# Mutating a nanobody against a cobinamide kinase

The target is the bifunctional adenosylcobinamide kinase/adenosylcobinamide-phosphate guanylyltransferase from Sporomusaceae.

Target sequence: MDVAEIILVTGGARSGKSAFAERRVAAMAEQVGYIATAQAWDEEMRLRIEIHQQRRPAGWQTYEAPRQAASVLTKAAFETKAILFDCLTMFVTNCMCQKDFPLDPEDGQRYIAKETEALLRAAQQAPCPVVFVTNEVGLGIVPDNAMSRAFRDYAGWVNQQVASQAQQVFLVVSGLAVDVRRLAEAE

Starting nanobody, numbered sequentially along the chain: QVQLVESGGGLVQAGGSLRLSCAASGSISSFLQMGWYRQAPGKQREVVATSLSSGITDYADSVKGRFTISRDNDKNTVDLQMNNLKPEDTADYYCRAIRLGSDGFLYFYWGQGTQVTVSS

All structures and binding effects here are computed predictions, not experimental measurements.

## 1. D58E

The binder's D58, in CDR2, rests against the target's K99. Binding is evaluated for D58E, which is predicted neither to help nor to hurt. The longer glutamate keeps that contact and reaches target R67 to form a salt bridge. An attractive new pairing need not bring a net gain, and the starting design remains the incumbent.

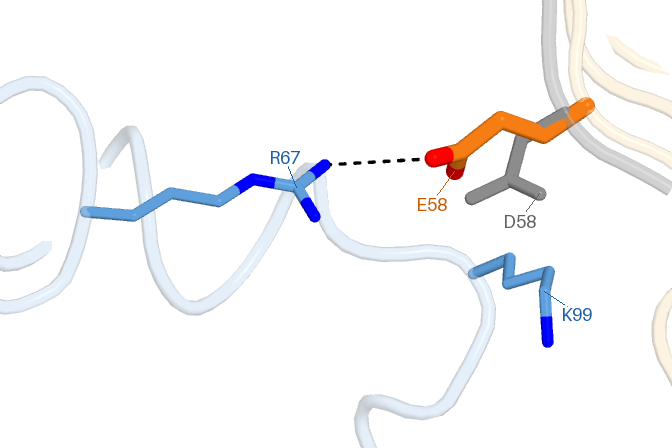
D58E beside target R67 and K99, with the old side chain gray, the new one orange and target residues blue. Here and below, any dashes link polar atoms that lie close in one sampled model; the description keeps to bonds found in a majority of the models.

## 2. L100V

In the binder's CDR3, L100 only grazes target M45. The L100V mutant is expected to keep the incumbent's affinity. The shorter, branched valine packs against target W41, but this contact apparently adds little here. Leucine stays.

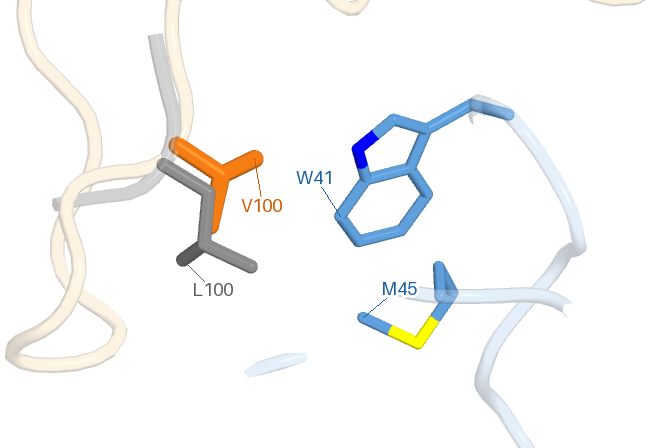
L100V with target W41 and M45.

## 3. D58E+L106Y

This mutant changes the binder's D58, which lies against target K99, and its CDR3 residue L106, which packs against target T93 and F151. The prediction is a loss in affinity, and the pair is dropped. No reliable pose emerges, so new contacts cannot be read. Since D58E alone is tolerated, suspicion falls on the bulky tyrosine.

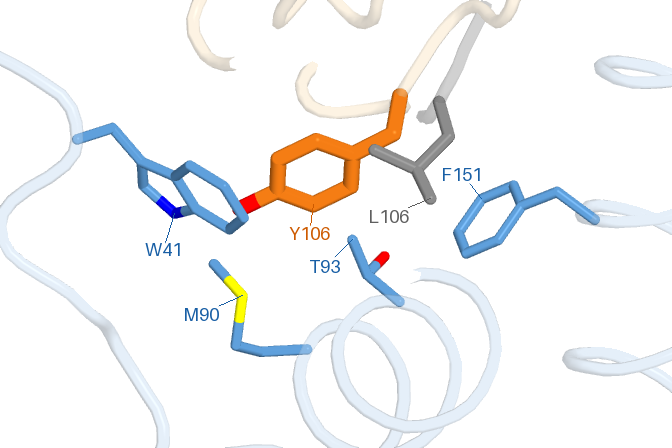
L106Y with target W41, M90, T93 and F151.

## 4. G104N

The binder's G104, in CDR3, brushes target T89 and N135. G104N is predicted to leave the binder about as able to bind as before, and is not kept. Asparagine makes only glancing contacts with target T89, T93, N135 and F151. Binder F105 gains target T89 and N135 but loses R152, while binder S53 stops packing on target W41. These changes may roughly cancel.

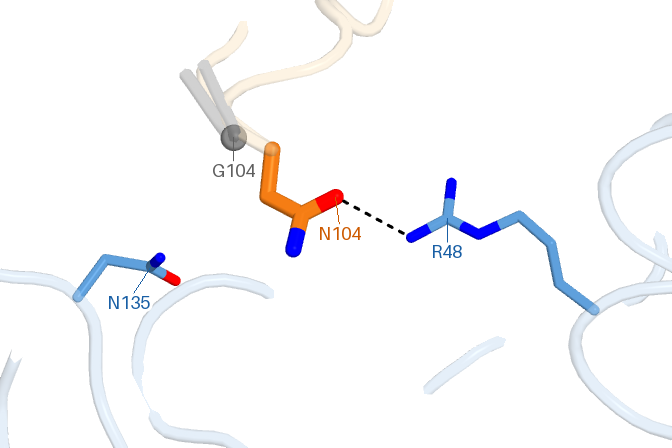
G104N with target R48 and N135.

## 5. F105H

The binder's F105, in CDR3, packs against target V137, F151 and R152. Modelled binding of the F105H mutant is essentially unchanged, so the incumbent stands. Histidine retains only V137, and the binder's framework residue V47 loses its contact with target K99. That so much can go at so little cost suggests phenylalanine is not making the most of this site.

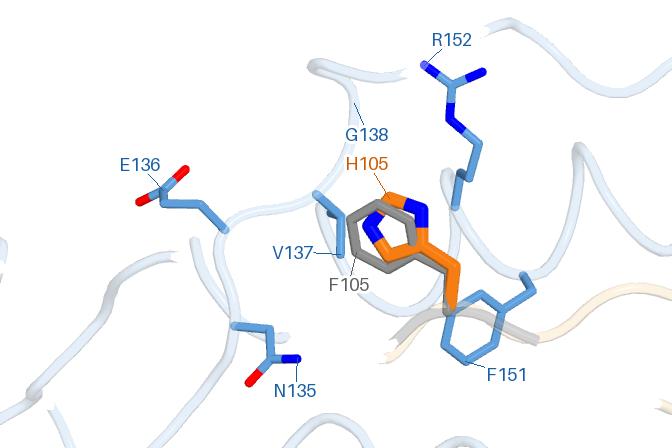
F105H among target N135, E136, V137, G138, F151 and R152.

## 6. D58L

Here the binder's D58, next to target K99, becomes a hydrophobic residue of similar size. Our model suggests that D58L hinders recognition of the target, and it is discarded. The mutant has no dependable pose. Aspartate and glutamate both serve at this position, so the likely problem is losing a negative charge near the target's K99 and R67.

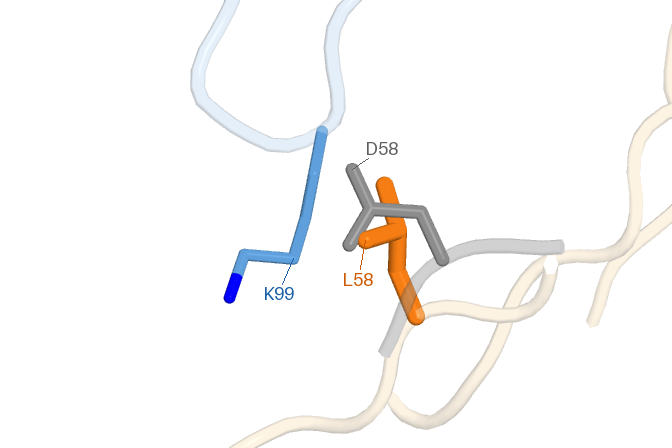
D58L beside target K99.

## 7. G104K

The binder's G104, in faint contact with target T89 and N135, now takes a long, basic side chain. On evaluation, G104K is predicted to help binding, and it becomes the incumbent. Lysine packs against target N135, perhaps more effectively than the shorter asparagine can. It also sits near target R48, a like charge that should repel it, so the contacts explain the gain only in part.

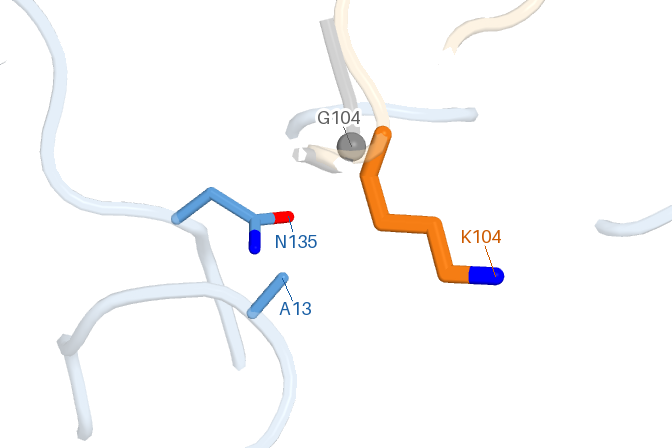
G104K with target A13 and N135.

## 8. F108H

In the incumbent, CDR3 residue F108 packs against target M96 and M147, and its backbone hydrogen-bonds to target S148. The F108H mutant is expected to lose a great deal of affinity and is rejected. It cannot be placed on the target with confidence. Methionines make good partners for a nonpolar aromatic ring, and the smaller, polar imidazole is probably a poor substitute.

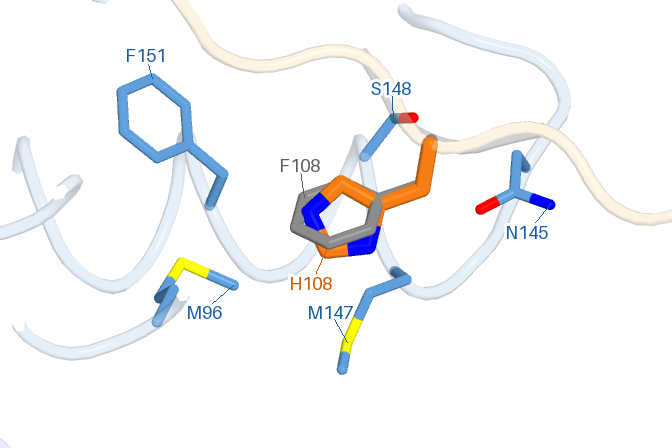
F108H laid onto the earlier design's pose, with target M96, N145, M147, S148 and F151.

## 9. L106F

The binder's L106 now nestles against target T93, M96 and F151. For L106F, the prediction is a large loss in affinity, so leucine is retained. No trustworthy pose is found. Phenylalanine is still hydrophobic, which points to size or shape as the difficulty: a rigid, flat ring may not fit where a branched aliphatic chain does.

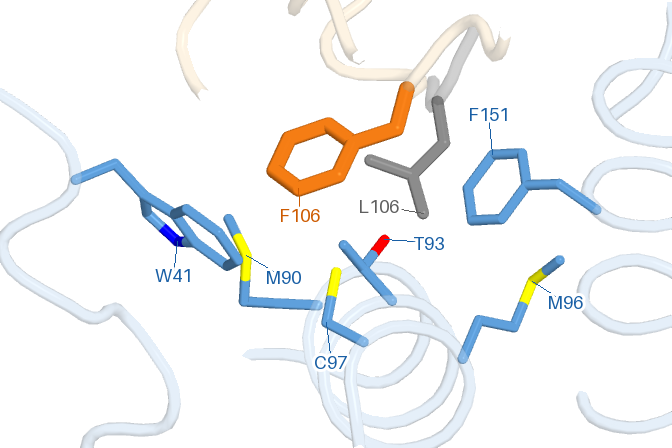
L106F among target W41, M90, T93, M96, C97 and F151.

## 10. Y107R

The binder's Y107, also in CDR3, skims target P143 and S148. Y107R is predicted to leave the binder just about as able to bind, and the incumbent holds. Arginine keeps only a slight touch on S148. With so little contact from either side chain, the target probably has little to distinguish them by.

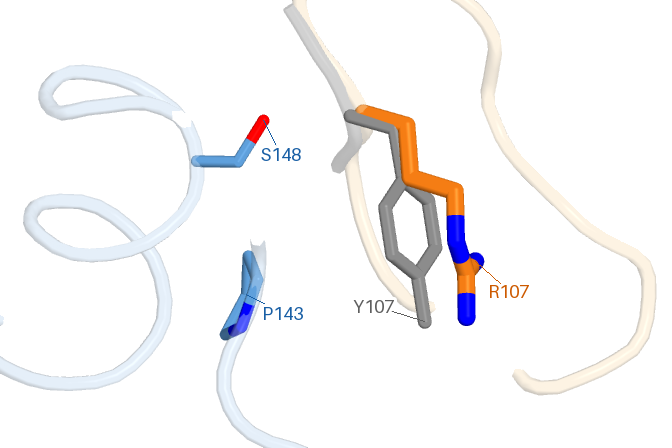
Y107R with target P143 and S148.

## 11. D58E+L100V

In the incumbent, D58 lies against target K99 and L100 grazes target M90. Computed binding of the D58E+L100V mutant is improved, and it takes over as the incumbent, with K104 retained.

Binder E58 forms a salt bridge with target R67, packs against target K99 and hydrogen-bonds to that lysine's backbone. Binder V100 packs on target W41, while binder L52 gives up its contact there. Each mutation alone is neutral in the starting design. The gain could arise from their combination or from the presence of K104, and neither can be credited separately.

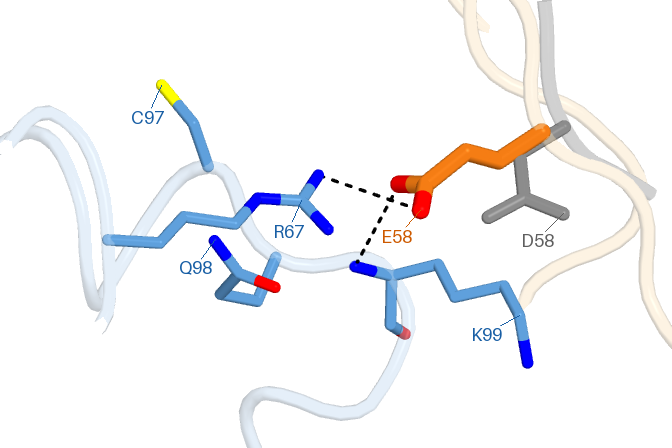
D58E with target R67, C97, Q98 and K99.

## 12. F108L

The binder's F108 packs against target M96, M147 and S148, with backbone hydrogen bonds to target N145 and S148. Our model suggests that F108L hinders recognition, and it is not adopted. Leucine preserves both hydrogen bonds but packs only on M147, and a new contact between binder I98 and target C97 does not make up for it. Taken with F108H, this suggests that the site needs both the size and the nonpolar character of phenylalanine.

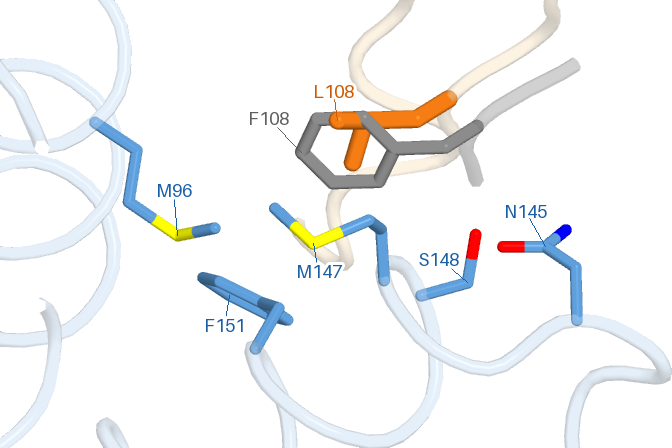
F108L with target M96, N145, M147, S148 and F151.

## 13. E58K

The binder's E58 pairs with target R67 and both packs against and hydrogen-bonds to target K99. The charge reversal E58K is predicted to hurt binding severely, so glutamate stays. The model finds no convincing pose. Repulsion from R67 and K99 is the likely cause, and it fits the series: acids are accepted, a neutral leucine is costly and a base is costlier still.

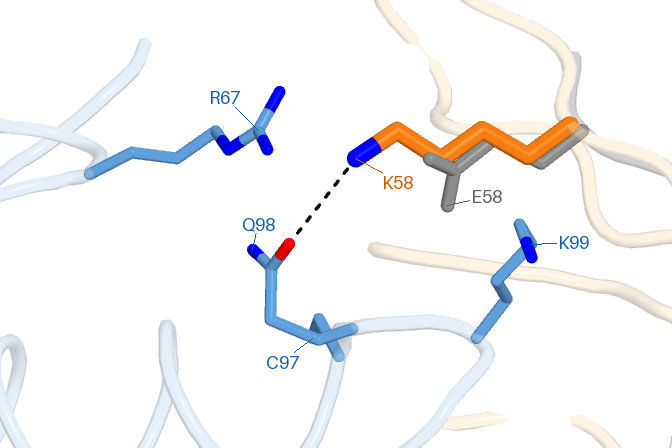
E58K with target R67, C97, Q98 and K99.

## 14. L106Y

The binder's L106, packed against target T93, M96 and F151, becomes tyrosine, this time as a single mutation. The mutant is expected to lose much of its affinity and is set aside. Again the pose is uncertain. Both aromatic replacements fare badly, consistent with a space too tight for a ring, and this supports tyrosine as the cause of the loss in mutant 3.

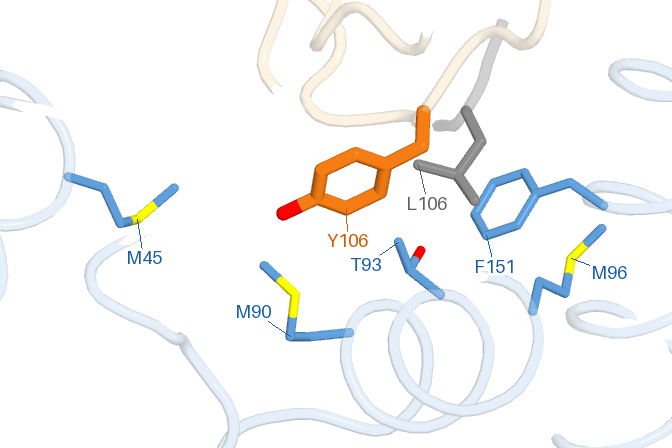
L106Y among target M45, M90, T93, M96 and F151.

## 15. L52F

The binder's L52, in CDR2, lightly touches target Q39 and C97. For L52F, the prediction is no real change in affinity, and the incumbent remains. Phenylalanine packs against target W41 and C97, but binder S53 and V100 both lose their packing on W41. The ring seems to take over its neighbors' role without adding to the total.

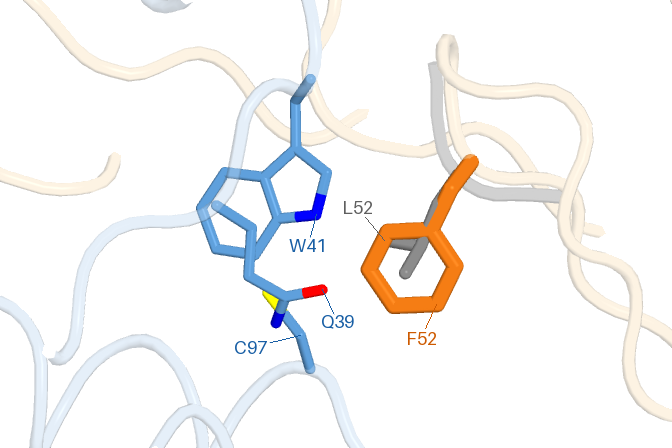
L52F with target Q39, W41 and C97.

## 16. L32I+Y107E

The binder's L32, in CDR1, packs against target W41 and C97, while its Y107 just reaches target S148. L32I+Y107E is predicted to leave the binder less able to bind, and neither mutation is carried forward.

Both new residues keep the same partners as the old ones. Elsewhere, binder V100 loses target W41, and binder F105 gains target T89 and N135. Poorer packing around W41 or the added negative charge could be responsible, but the contacts do not settle it and the two effects cannot be separated.

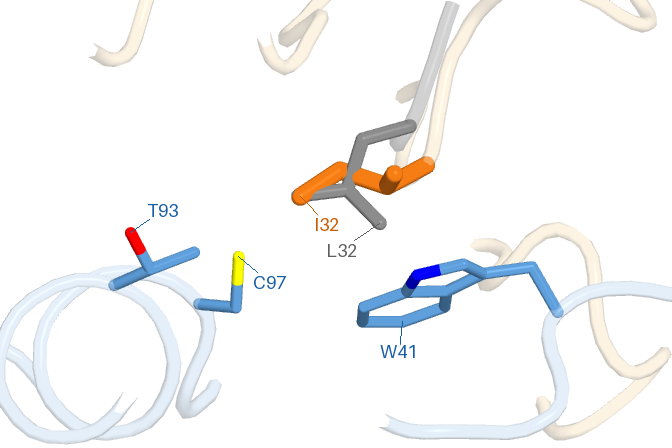
L32I with target W41, T93 and C97.

## 17. F105M

In the incumbent, F105 packs against target V137 and R152. Modelled binding of the F105M mutant is greatly improved, making it the new incumbent. Methionine keeps both partners and adds target P143 and F151. Its flexible, nonpolar chain can probably follow this surface more closely than the rigid ring of either phenylalanine or histidine.

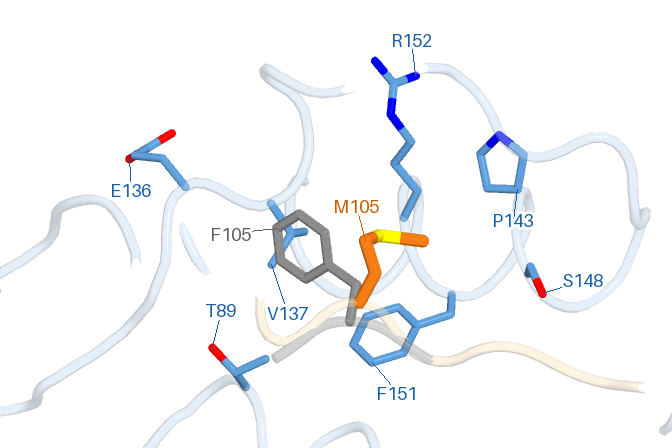
F105M among target T89, E136, V137, P143, S148, F151 and R152.

## 18. S30R+I56T

The binder's S30, in CDR1, now only brushes target W41 and D42, and its I56, in CDR2, has no lasting target contact. Our model suggests that S30R+I56T does not appreciably affect recognition, so the pair is not kept. Arginine rests against D42 without forming a salt bridge, and threonine likewise makes no stable contact. Both positions are probably peripheral.

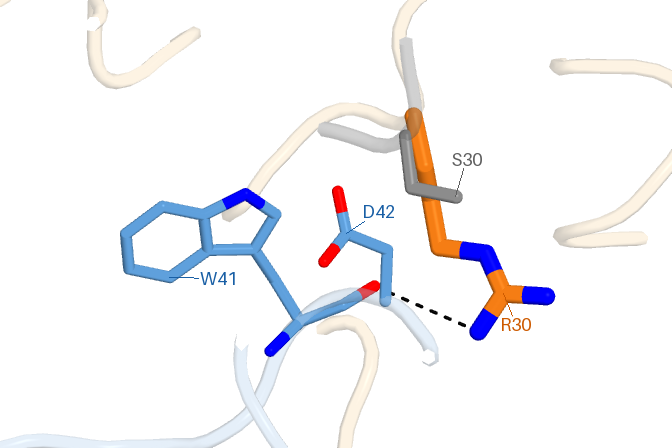
S30R with target W41 and D42.

## What the target asks of a binder

The best design is mutant 17, which carries D58E+L100V+G104K+F105M. It is predicted to bind far better than the starting nanobody, with a confidently modelled interface.

Final sequence: QVQLVESGGGLVQAGGSLRLSCAASGSISSFLQMGWYRQAPGKQREVVATSLSSGITEYADSVKGRFTISRDNDKNTVDLQMNNLKPEDTADYYCRAIRVGSDKMLYFYWGQGTQVTVSS

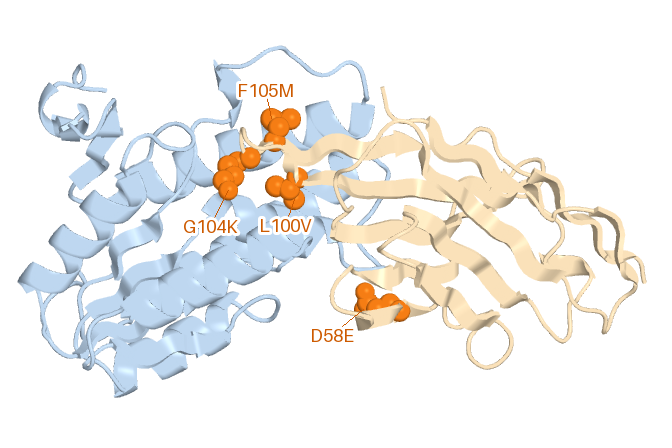
The final complex, with the target pale blue, the binder pale orange and the side chains that differ from the start as orange spheres.

The predictions favor a closely fitted hydrophobic CDR3. Binder position 105 does best with a flexible methionine against target V137, P143, F151 and R152. Position 106 prefers leucine against target T93, M96 and F151, and position 108 prefers phenylalanine against target M96, M147 and S148. The backbones at 106 and 108 also hydrogen-bond to S148. At 104, lysine is favored beside target N135, despite the nearby R48.

In CDR2, the predictions favor an acid at binder position 58, where glutamate reaches both target R67 and K99. The target's W41 and C97 are covered by binder L32, Q33, L52, S53 and V100. The binder's framework contributes too, with Y37 and R45 on target L103 and V47 on target K99, although these three are never varied.

The changes to avoid, by these predictions, are aromatic rings at binder position 106, smaller or polar replacements at 108, and a hydrophobic or basic residue at 58. The substitutions tried at 30, 52, 56 and 107 offer no predicted gain.